Engineer: The target is a transcriptional regulator, or possibly one domain of it, and the binder is an antibody Fv.

Target: MTAREVDELFAALADPTRRRVVQLLGEQPRRAGELARAAGVSAPVVSRHLRILLAAGVVTDERVAGDARLRVFRLRHESLVALQAWLDQVQAQWTEQLGAFKRHVEAGAARRGEPAASRAADEGEERP

Starting design: VH: QVQLQQSGPRLVRPSQTLSLTCAISGDSVSSESAVWSWIRQSPSRGLEWLGRTYYVSKWSNDYAVSVKSRITVNPDTSRNQFTLQLNSVTPEDTALYYCARMPDDIDSDELYYWGQGTLVTVSS VL: QSALTQPASVSGSPGQSITISCTGTSSDIFSAVLVTWYQQHPDKAPKVLLYYLDYRPSGVSSRFSGSKSGNTASLTISGLQAEDQADYHCSSDYDDTSYVFGGGTKLTVL

Modelled complex:
Amino acid sequence: MTAREVDELFAALADPTRRRVVQLLGEQPRRAGELARAAGVSAPVVSRHLRILLAAGVVTDERVAGDARLRVFRLRHESLVALQAWLDQVQAQWTEQLGAFKRHVEAGAARRGEPAASRAADEGEERP
Amino acid sequence: QVQLQQSGPRLVRPSQTLSLTCAISGDSVSSESAVWSWIRQSPSRGLEWLGRTYYVSKWSNDYAVSVKSRITVNPDTSRNQFTLQLNSVTPEDTALYYCARMPDDIDSDELYYWGQGTLVTVSS
Amino acid sequence: QSALTQPASVSGSPGQSITISCTGTSSDIFSAVLVTWYQQHPDKAPKVLLYYLDYRPSGVSSRFSGSKSGNTASLTISGLQAEDQADYHCSSDYDDTSYVFGGGTKLTVL
Repeated sequence: MTAREVDELFAALADPTRRRVVQLLGEQPRRAGELARAAGVSAPVVSRHLRILLAAGVVTDERVAGDARLRVFRLRHESLVALQAWLDQVQAQWTEQLGAFKRHVEAGAARRGEPAASRAADEGEERP
Repeated sequence: QVQLQQSGPRLVRPSQTLSLTCAISGDSVSSESAVWSWIRQSPSRGLEWLGRTYYVSKWSNDYAVSVKSRITVNPDTSRNQFTLQLNSVTPEDTALYYCARMPDDIDSDELYYWGQGTLVTVSS
Repeated sequence: QSALTQPASVSGSPGQSITISCTGTSSDIFSAVLVTWYQQHPDKAPKVLLYYLDYRPSGVSSRFSGSKSGNTASLTISGLQAEDQADYHCSSDYDDTSYVFGGGTKLTVL
């Protein structure tokens, strides 16, 4: 996943109306008029936000079988998975930085003659 | 096929109210897939969106900030038309005025339709 | 001053391709995917060429296409013809309550 893909997802989700639309679509697929009523916004407003979400790949749509004039919108699950993967990556980096900081602090204490037990805490945080 | 026919005076004195009418055939002003707009055009400002009216469960309006204190756009379902009123006009309001049907509805594959234009001159 | 920026003029020779750009002056609000393009010949009302960036209405030549790069929308006219000489306007649902037009671009066919 690229930094551009993450930036596009965050930009698409920065607006509170778009977040509300995503929450509603997380419950079930919905039509635009239903989203407008549930989100408490006008039809032109929901149409604008849906177009942005479609272009960002957060939402997809399909025509209803038996009535091609009707569009049903749904979340595109791949985008949510990508966002979660990015968060996992940041969390993993944070855990590694805490381990490196702990080793640095404990190495400094060992040079001043503190017990070897504080040095042993450095082991085991490194991963390839 | 949708057609928009404009009418109204072409000369208005400063400080008066400019009033224009847009009659609709081939569609309803209360269509939930249509947004009914007023636009003007001048050499100095180009195309300038003024405002819109639309119906979804209720009537709503949006107006451009530059004219928001002076503008009213009203639907008339009995005559199937919508109107522009612009109060307290000045010579800077001299322009070619258009009404338009604009489908900002994501569910619509509908065409854009424009009226023929009305040149309104504001002068003494 | 327009909320959408277009070049004031462009020119090209018959058979060439030209591109006209459109971007919003408030990048936090504007989205290129909402851009509509109009063609306007002298003394005529504007005519829609493209809407929602790259959707082409029935009856509009496939020589007209839309694209974006970042948050800048572009209209491309391929196979330029004399009748393409006109003014070109971009427009957008800029925010929840405002619709805006660009300043327009005069295309000259040489």

What is the site like?

Analyst: It is mostly helical, centered on the stretch from Ser42 to Ala56, and mixes arginines with nonpolar patches. All structures and binding effects here are computed, not measured. Binder residues carry H: or L: for the heavy or light chain, target residues have no prefix, and numbering is sequential along each chain. Each mutant is built on and compared with the best design so far, the reference.

Engineer: L:Asp96 touches Val45, forms a salt bridge with Arg48 and hydrogen-bonds to His49. Say what L:D96W does to the interaction.

Analyst: It is predicted to loosen it greatly. No reliable pose emerges, so the new contacts are unknown, but a bulky ring probably suits this polar spot poorly.

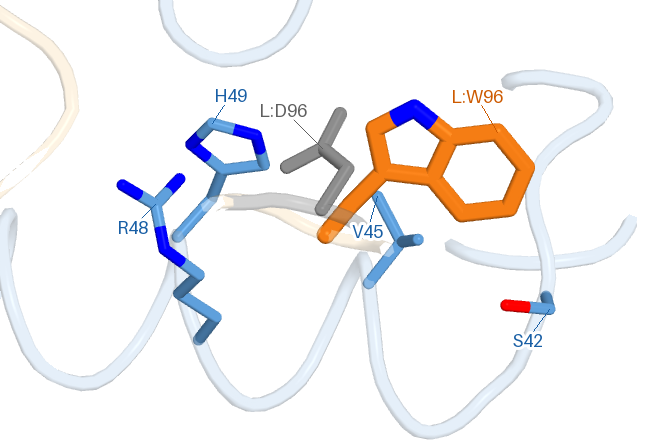
L:D96W laid onto the reference pose near Val45, Arg48 and His49, with the old side chain gray, the new one orange and target residues blue. Each close-up shows one of several predicted models, with close polar atoms joined by dashes; the text counts only contacts that most of the models share.

Engineer: What does L:D96F, replacing the same aspartate, do to affinity?

Analyst: It reduces predicted affinity, and the pose is again uncertain. Phenylalanine offers neither charge nor side-chain hydrogen bonding, which may explain the loss.

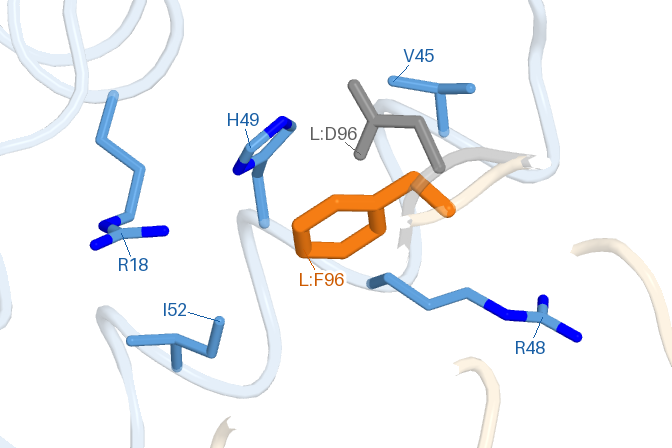
L:D96F with Val45, Arg48 and His49.

Engineer: L:Ser31 rests against Ile52. Were the binder to carry L:S31T, how would it fare?

Analyst: Likely on par with the reference. Threonine still meets Ile52, and its extra methyl seems to add little. L:Ile29 loses its backbone hydrogen bond to Arg48 at no evident cost.

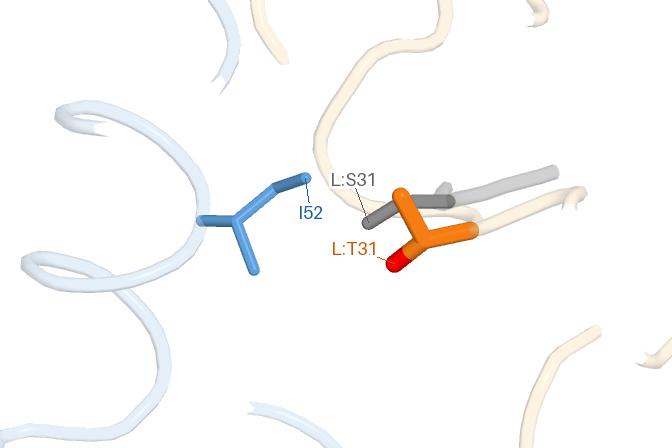
L:S31T beside Ile52.

Engineer: In the reference, L:Ile29 makes that bond and L:Tyr55 grazes Arg51. What does L:I29P+L:Y55K do to the interaction?

Analyst: It tightens the modelled interaction, and this mutant becomes the reference. L:Pro29 trades the Arg48 bond for contact with Ala11, L:Lys55 finds no lasting partner, and L:Ser31 leaves Ile52. Elsewhere, H:Asp107 reaches Arg69 and Leu70 and hydrogen-bonds to the Arg71 backbone. Proline may stiffen its loop usefully, but neither substitution can be credited alone.

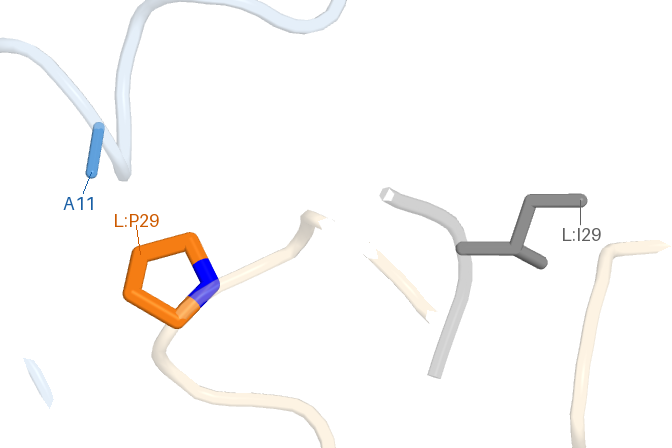
L:I29P beside Ala11, with the old binder laid onto the new pose.

Engineer: H:Asp109 lies against Arg51 in a salt bridge. How does H:D109Y affect affinity?

Analyst: It leaves predicted affinity about the same. Tyrosine makes no persistent contact, so the bridge seems dispensable, perhaps because water competes for those charges.

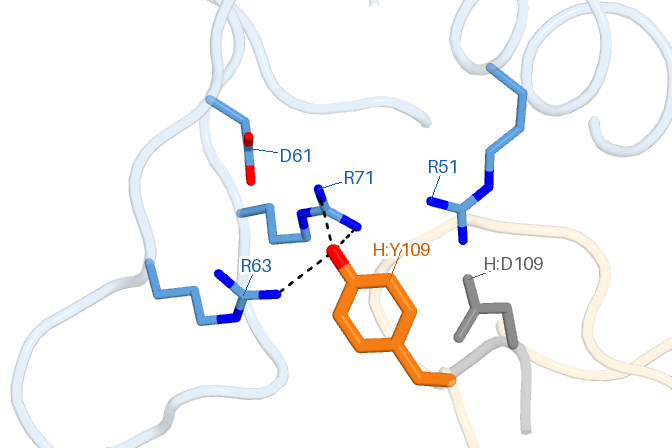
H:D109Y with Arg51, Asp61, Arg63 and Arg71.

Engineer: H:Asp104 touches Pro44 and has a backbone hydrogen bond with Ser47. How would H:D104A fare?

Analyst: Likely better than the reference, so it is carried forward. Alanine only brushes Ala43, Pro44 and Ser47, and H:Ile106 loses contact with Leu50. These contacts don't explain the gain, though alanine might avoid the cost of stripping water from a carboxylate.

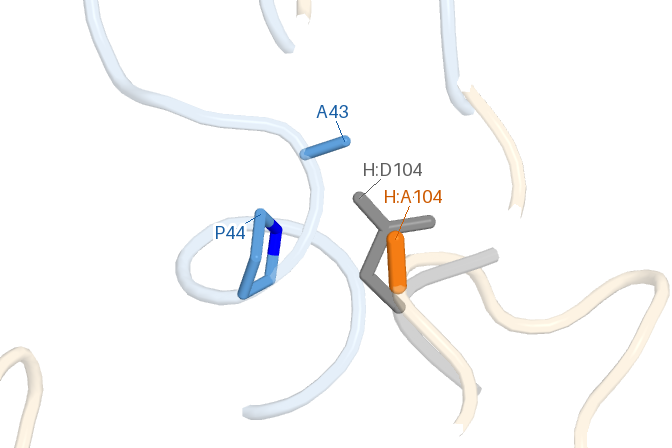
H:D104A beside Ala43 and Pro44.

Engineer: H:Val56 sits against Ala43. Say what H:V56S does to the interaction.

Analyst: It is predicted to tighten it, and the substitution joins the reference. Serine touches Ser42 and hydrogen-bonds to the Ala43 backbone, while H:Ala104 settles against Pro44. A small hydroxyl plausibly suits the start of a helix, where backbone groups often lack partners.

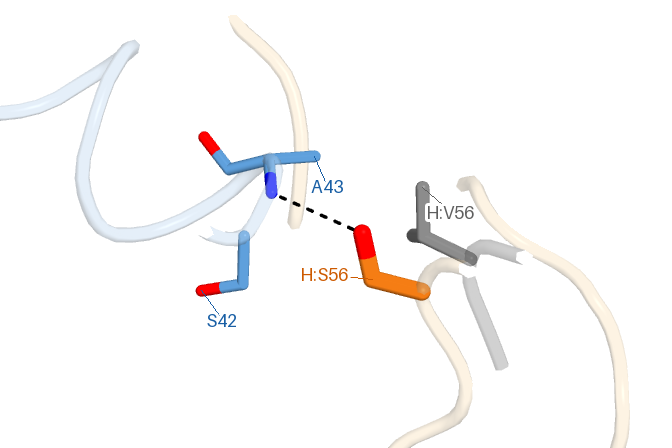
H:V56S beside Ser42 and Ala43.

Engineer: L:Ser31 now has no stable contact with the target. What does L:S31L do to affinity?

Analyst: Computed affinity hardly moves. Leucine finds no partner either, though H:Asp107 picks up contact with Leu70. As with threonine, the position appears tolerant.

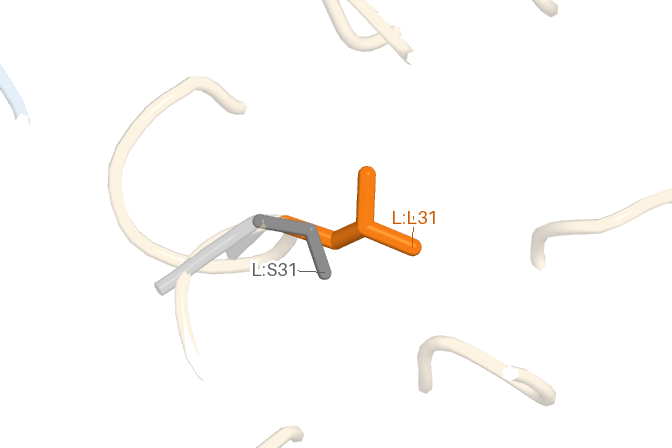
L:S31L, with no target residue near enough to draw.

Engineer: Back to L:Asp96, with its Val45, Arg48 and His49 contacts. How would the binder fare with L:D96E?

Analyst: Likely level with the reference. Glutamate loses the Arg48 bridge and nears the like-charged Asp15, but lies against Val45 and His49 and keeps the His49 hydrogen bond. Taken with the aromatic mutants, this suggests that a polar fit matters more than that particular bridge.

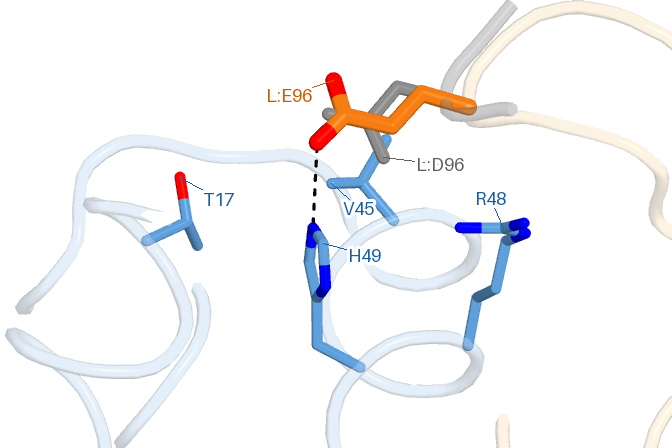
L:D96E with Thr17, Val45, Arg48 and His49.

Engineer: H:Tyr54 covers Ser42 and Pro44, hydrogen-bonding to the serine. What does H:Y54H do to the interaction?

Analyst: Nothing notable; the modelled interaction holds. Histidine keeps only Pro44, H:Ser56 loses its Ser42 and Ala43 contacts, and L:Pro29 gains Ile52. A ring against Pro44 may be enough, or the gain may offset the losses.

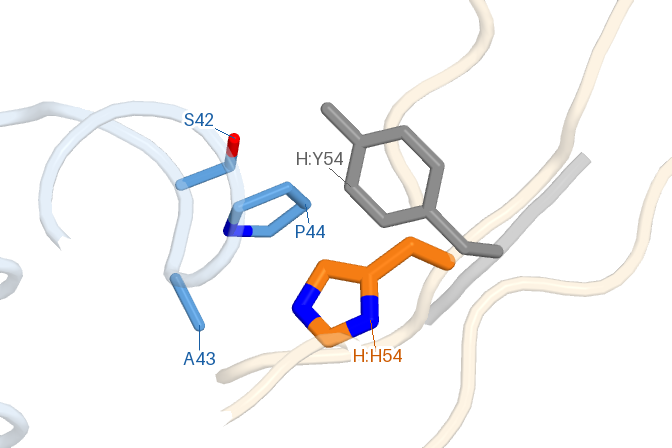
H:Y54H with Ser42, Ala43 and Pro44.

Engineer: L:Asp28 forms salt bridges with Arg18 and Arg48. What happens to affinity with L:D28N?

Analyst: It is expected to stay about the same. Asparagine only skims Ala14 and Arg18. L:Pro29 leaves Ala11 and L:Phe30 leaves Glu8 and Ala56, but L:Pro29 gains a backbone hydrogen bond with Arg48 and L:Ser31 returns to Ile52. The loop seems to compensate by rearranging.

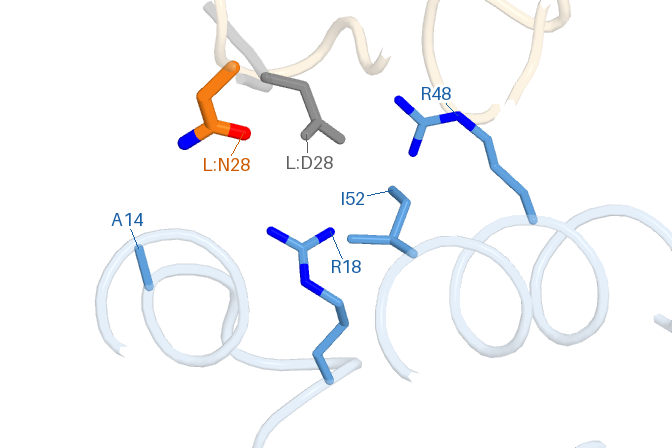
L:D28N with Ala14, Arg18, Arg48 and Ile52.

Engineer: H:Val35 touches Pro44. Were the binder to carry H:V35A, how would it compare?

Analyst: Likely on par with the reference. The shorter alanine loses that contact, probably a minor one while other residues surround Pro44.

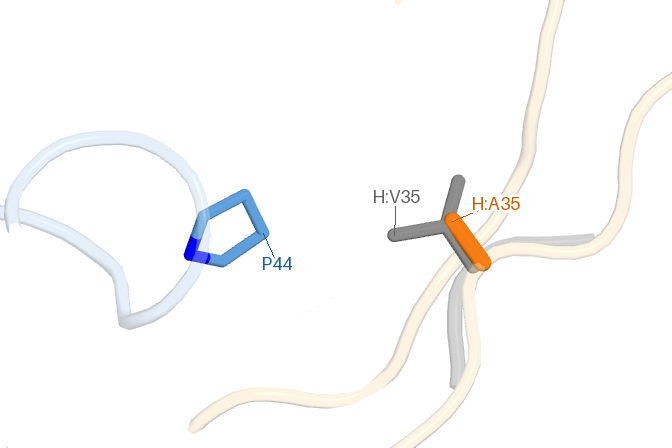
H:V35A near Pro44.

Engineer: H:Tyr54 still meets Ser42 and Pro44, and L:Leu34 nestles against Arg48, Arg51 and Ile52. Say what H:Y54F+L:L34F does to the interaction.

Analyst: It loosens the predicted interaction. Both phenylalanines keep those neighbors, but the Ser42 hydrogen bond goes, L:Asp93 stops resting on Arg48, and L:Lys55 is no longer near Arg51. Histidine at H:54 loses the same bond without penalty, so crowding at L:34 is plausible, although this pair cannot establish it.

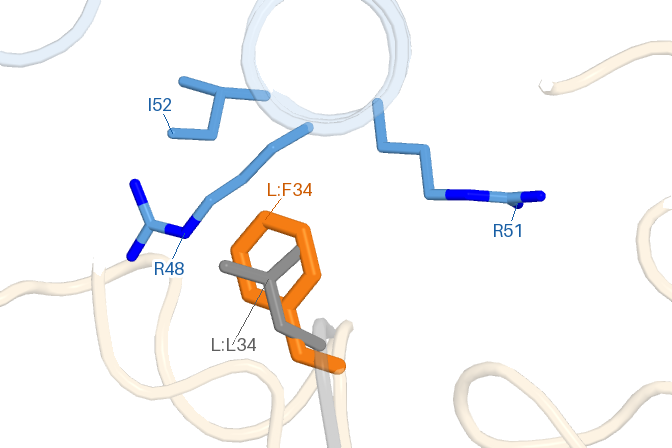
L:L34F with Arg48, Arg51 and Ile52.

Engineer: H:Ile106 contacts Arg51, Arg71 and Phe73, with a backbone hydrogen bond to Ser47. L:Asp93 lies against Arg48 and has a backbone hydrogen bond with it. What does H:I106E+L:D93K do to affinity?

Analyst: It sharply reduces predicted affinity and leaves no trustworthy pose. Glutamate puts a charge where a nonpolar side chain fits, and lysine puts a positive charge beside Arg48. Either or both could be responsible.

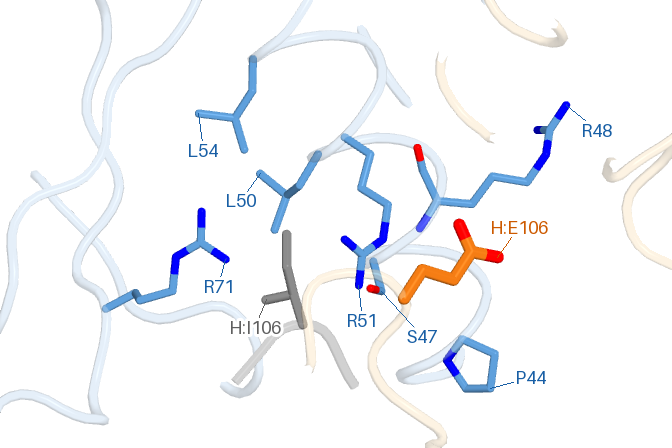
H:I106E laid onto the reference pose, with Ser47, Leu50, Arg51 and Arg71.

Engineer: In the reference, H:Asp107 forms a salt bridge with Arg31, and L:Asp93 has those same Arg48 contacts. How would H:D107N+L:D93L fare?

Analyst: Likely far worse than the reference, and the pose shifts. H:Asn107 touches Arg51 and makes backbone-mediated hydrogen bonds with Ser47 and Arg71, while L:Leu93 keeps only the backbone bond to Arg48. H:Ile106 loses Arg71 and Phe73, and H:Asp109 no longer rests on Arg51. Removing two acids facing an arginine-rich surface may unseat the binder, but their separate effects are unknown.

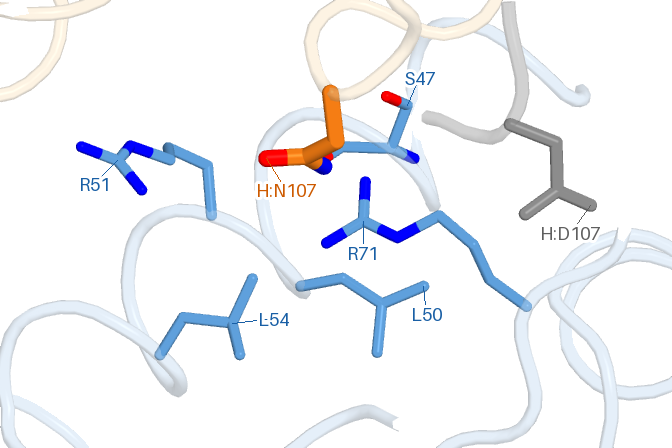
H:D107N with Ser47, Arg51 and Arg71, the old binder laid onto the new pose.

Engineer: Which design ranks best overall?

Analyst: The one carrying H:V56S+H:D104A+L:I29P+L:Y55K. It is predicted to bind far better than the starting design, with a confidently modelled interface.

Its sequence: VH: QVQLQQSGPRLVRPSQTLSLTCAISGDSVSSESAVWSWIRQSPSRGLEWLGRTYYSSKWSNDYAVSVKSRITVNPDTSRNQFTLQLNSVTPEDTALYYCARMPADIDSDELYYWGQGTLVTVSS VL: QSALTQPASVSGSPGQSITISCTGTSSDPFSAVLVTWYQQHPDKAPKVLLYYLDKRPSGVSSRFSGSKSGNTASLTISGLQAEDQADYHCSSDYDDTSYVFGGGTKLTVL

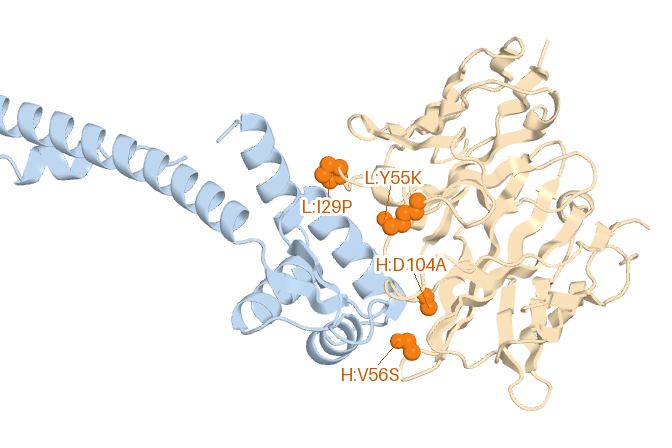
The whole final complex, with the target pale blue, the binder pale orange and side chains that differ from the start as orange spheres.

Engineer: What does this target want from a binder?

Analyst: Around Arg48 and His49, the predictions favor an acid at L:96, either aspartate or glutamate, alongside backbone hydrogen bonds at L:Asp93 and L:Tyr94. The favored design also has nonpolar contacts: H:Ile106 against Arg51, Arg71 and Phe73, L:Leu34 against Arg48, Arg51 and Ile52, and L:Phe30 across the patch that includes Ala11, Ile52 and Ala55. Near Ala43 and Pro44, small side chains are preferred, with a hydrogen-bonding serine at H:56 and alanine at H:104. L:Pro29 and L:Lys55 are supported only as a pair.

Not every salt bridge appears necessary, since those of L:Asp28 and H:Asp109 can each go, and L:31 and H:35 also tolerate the substitutions tried. The predictions argue against large aromatics at L:96. On evidence from paired substitutions only, they also favor avoiding a charge at H:106, extra bulk at L:34, and loss of the acids at L:93 and H:107.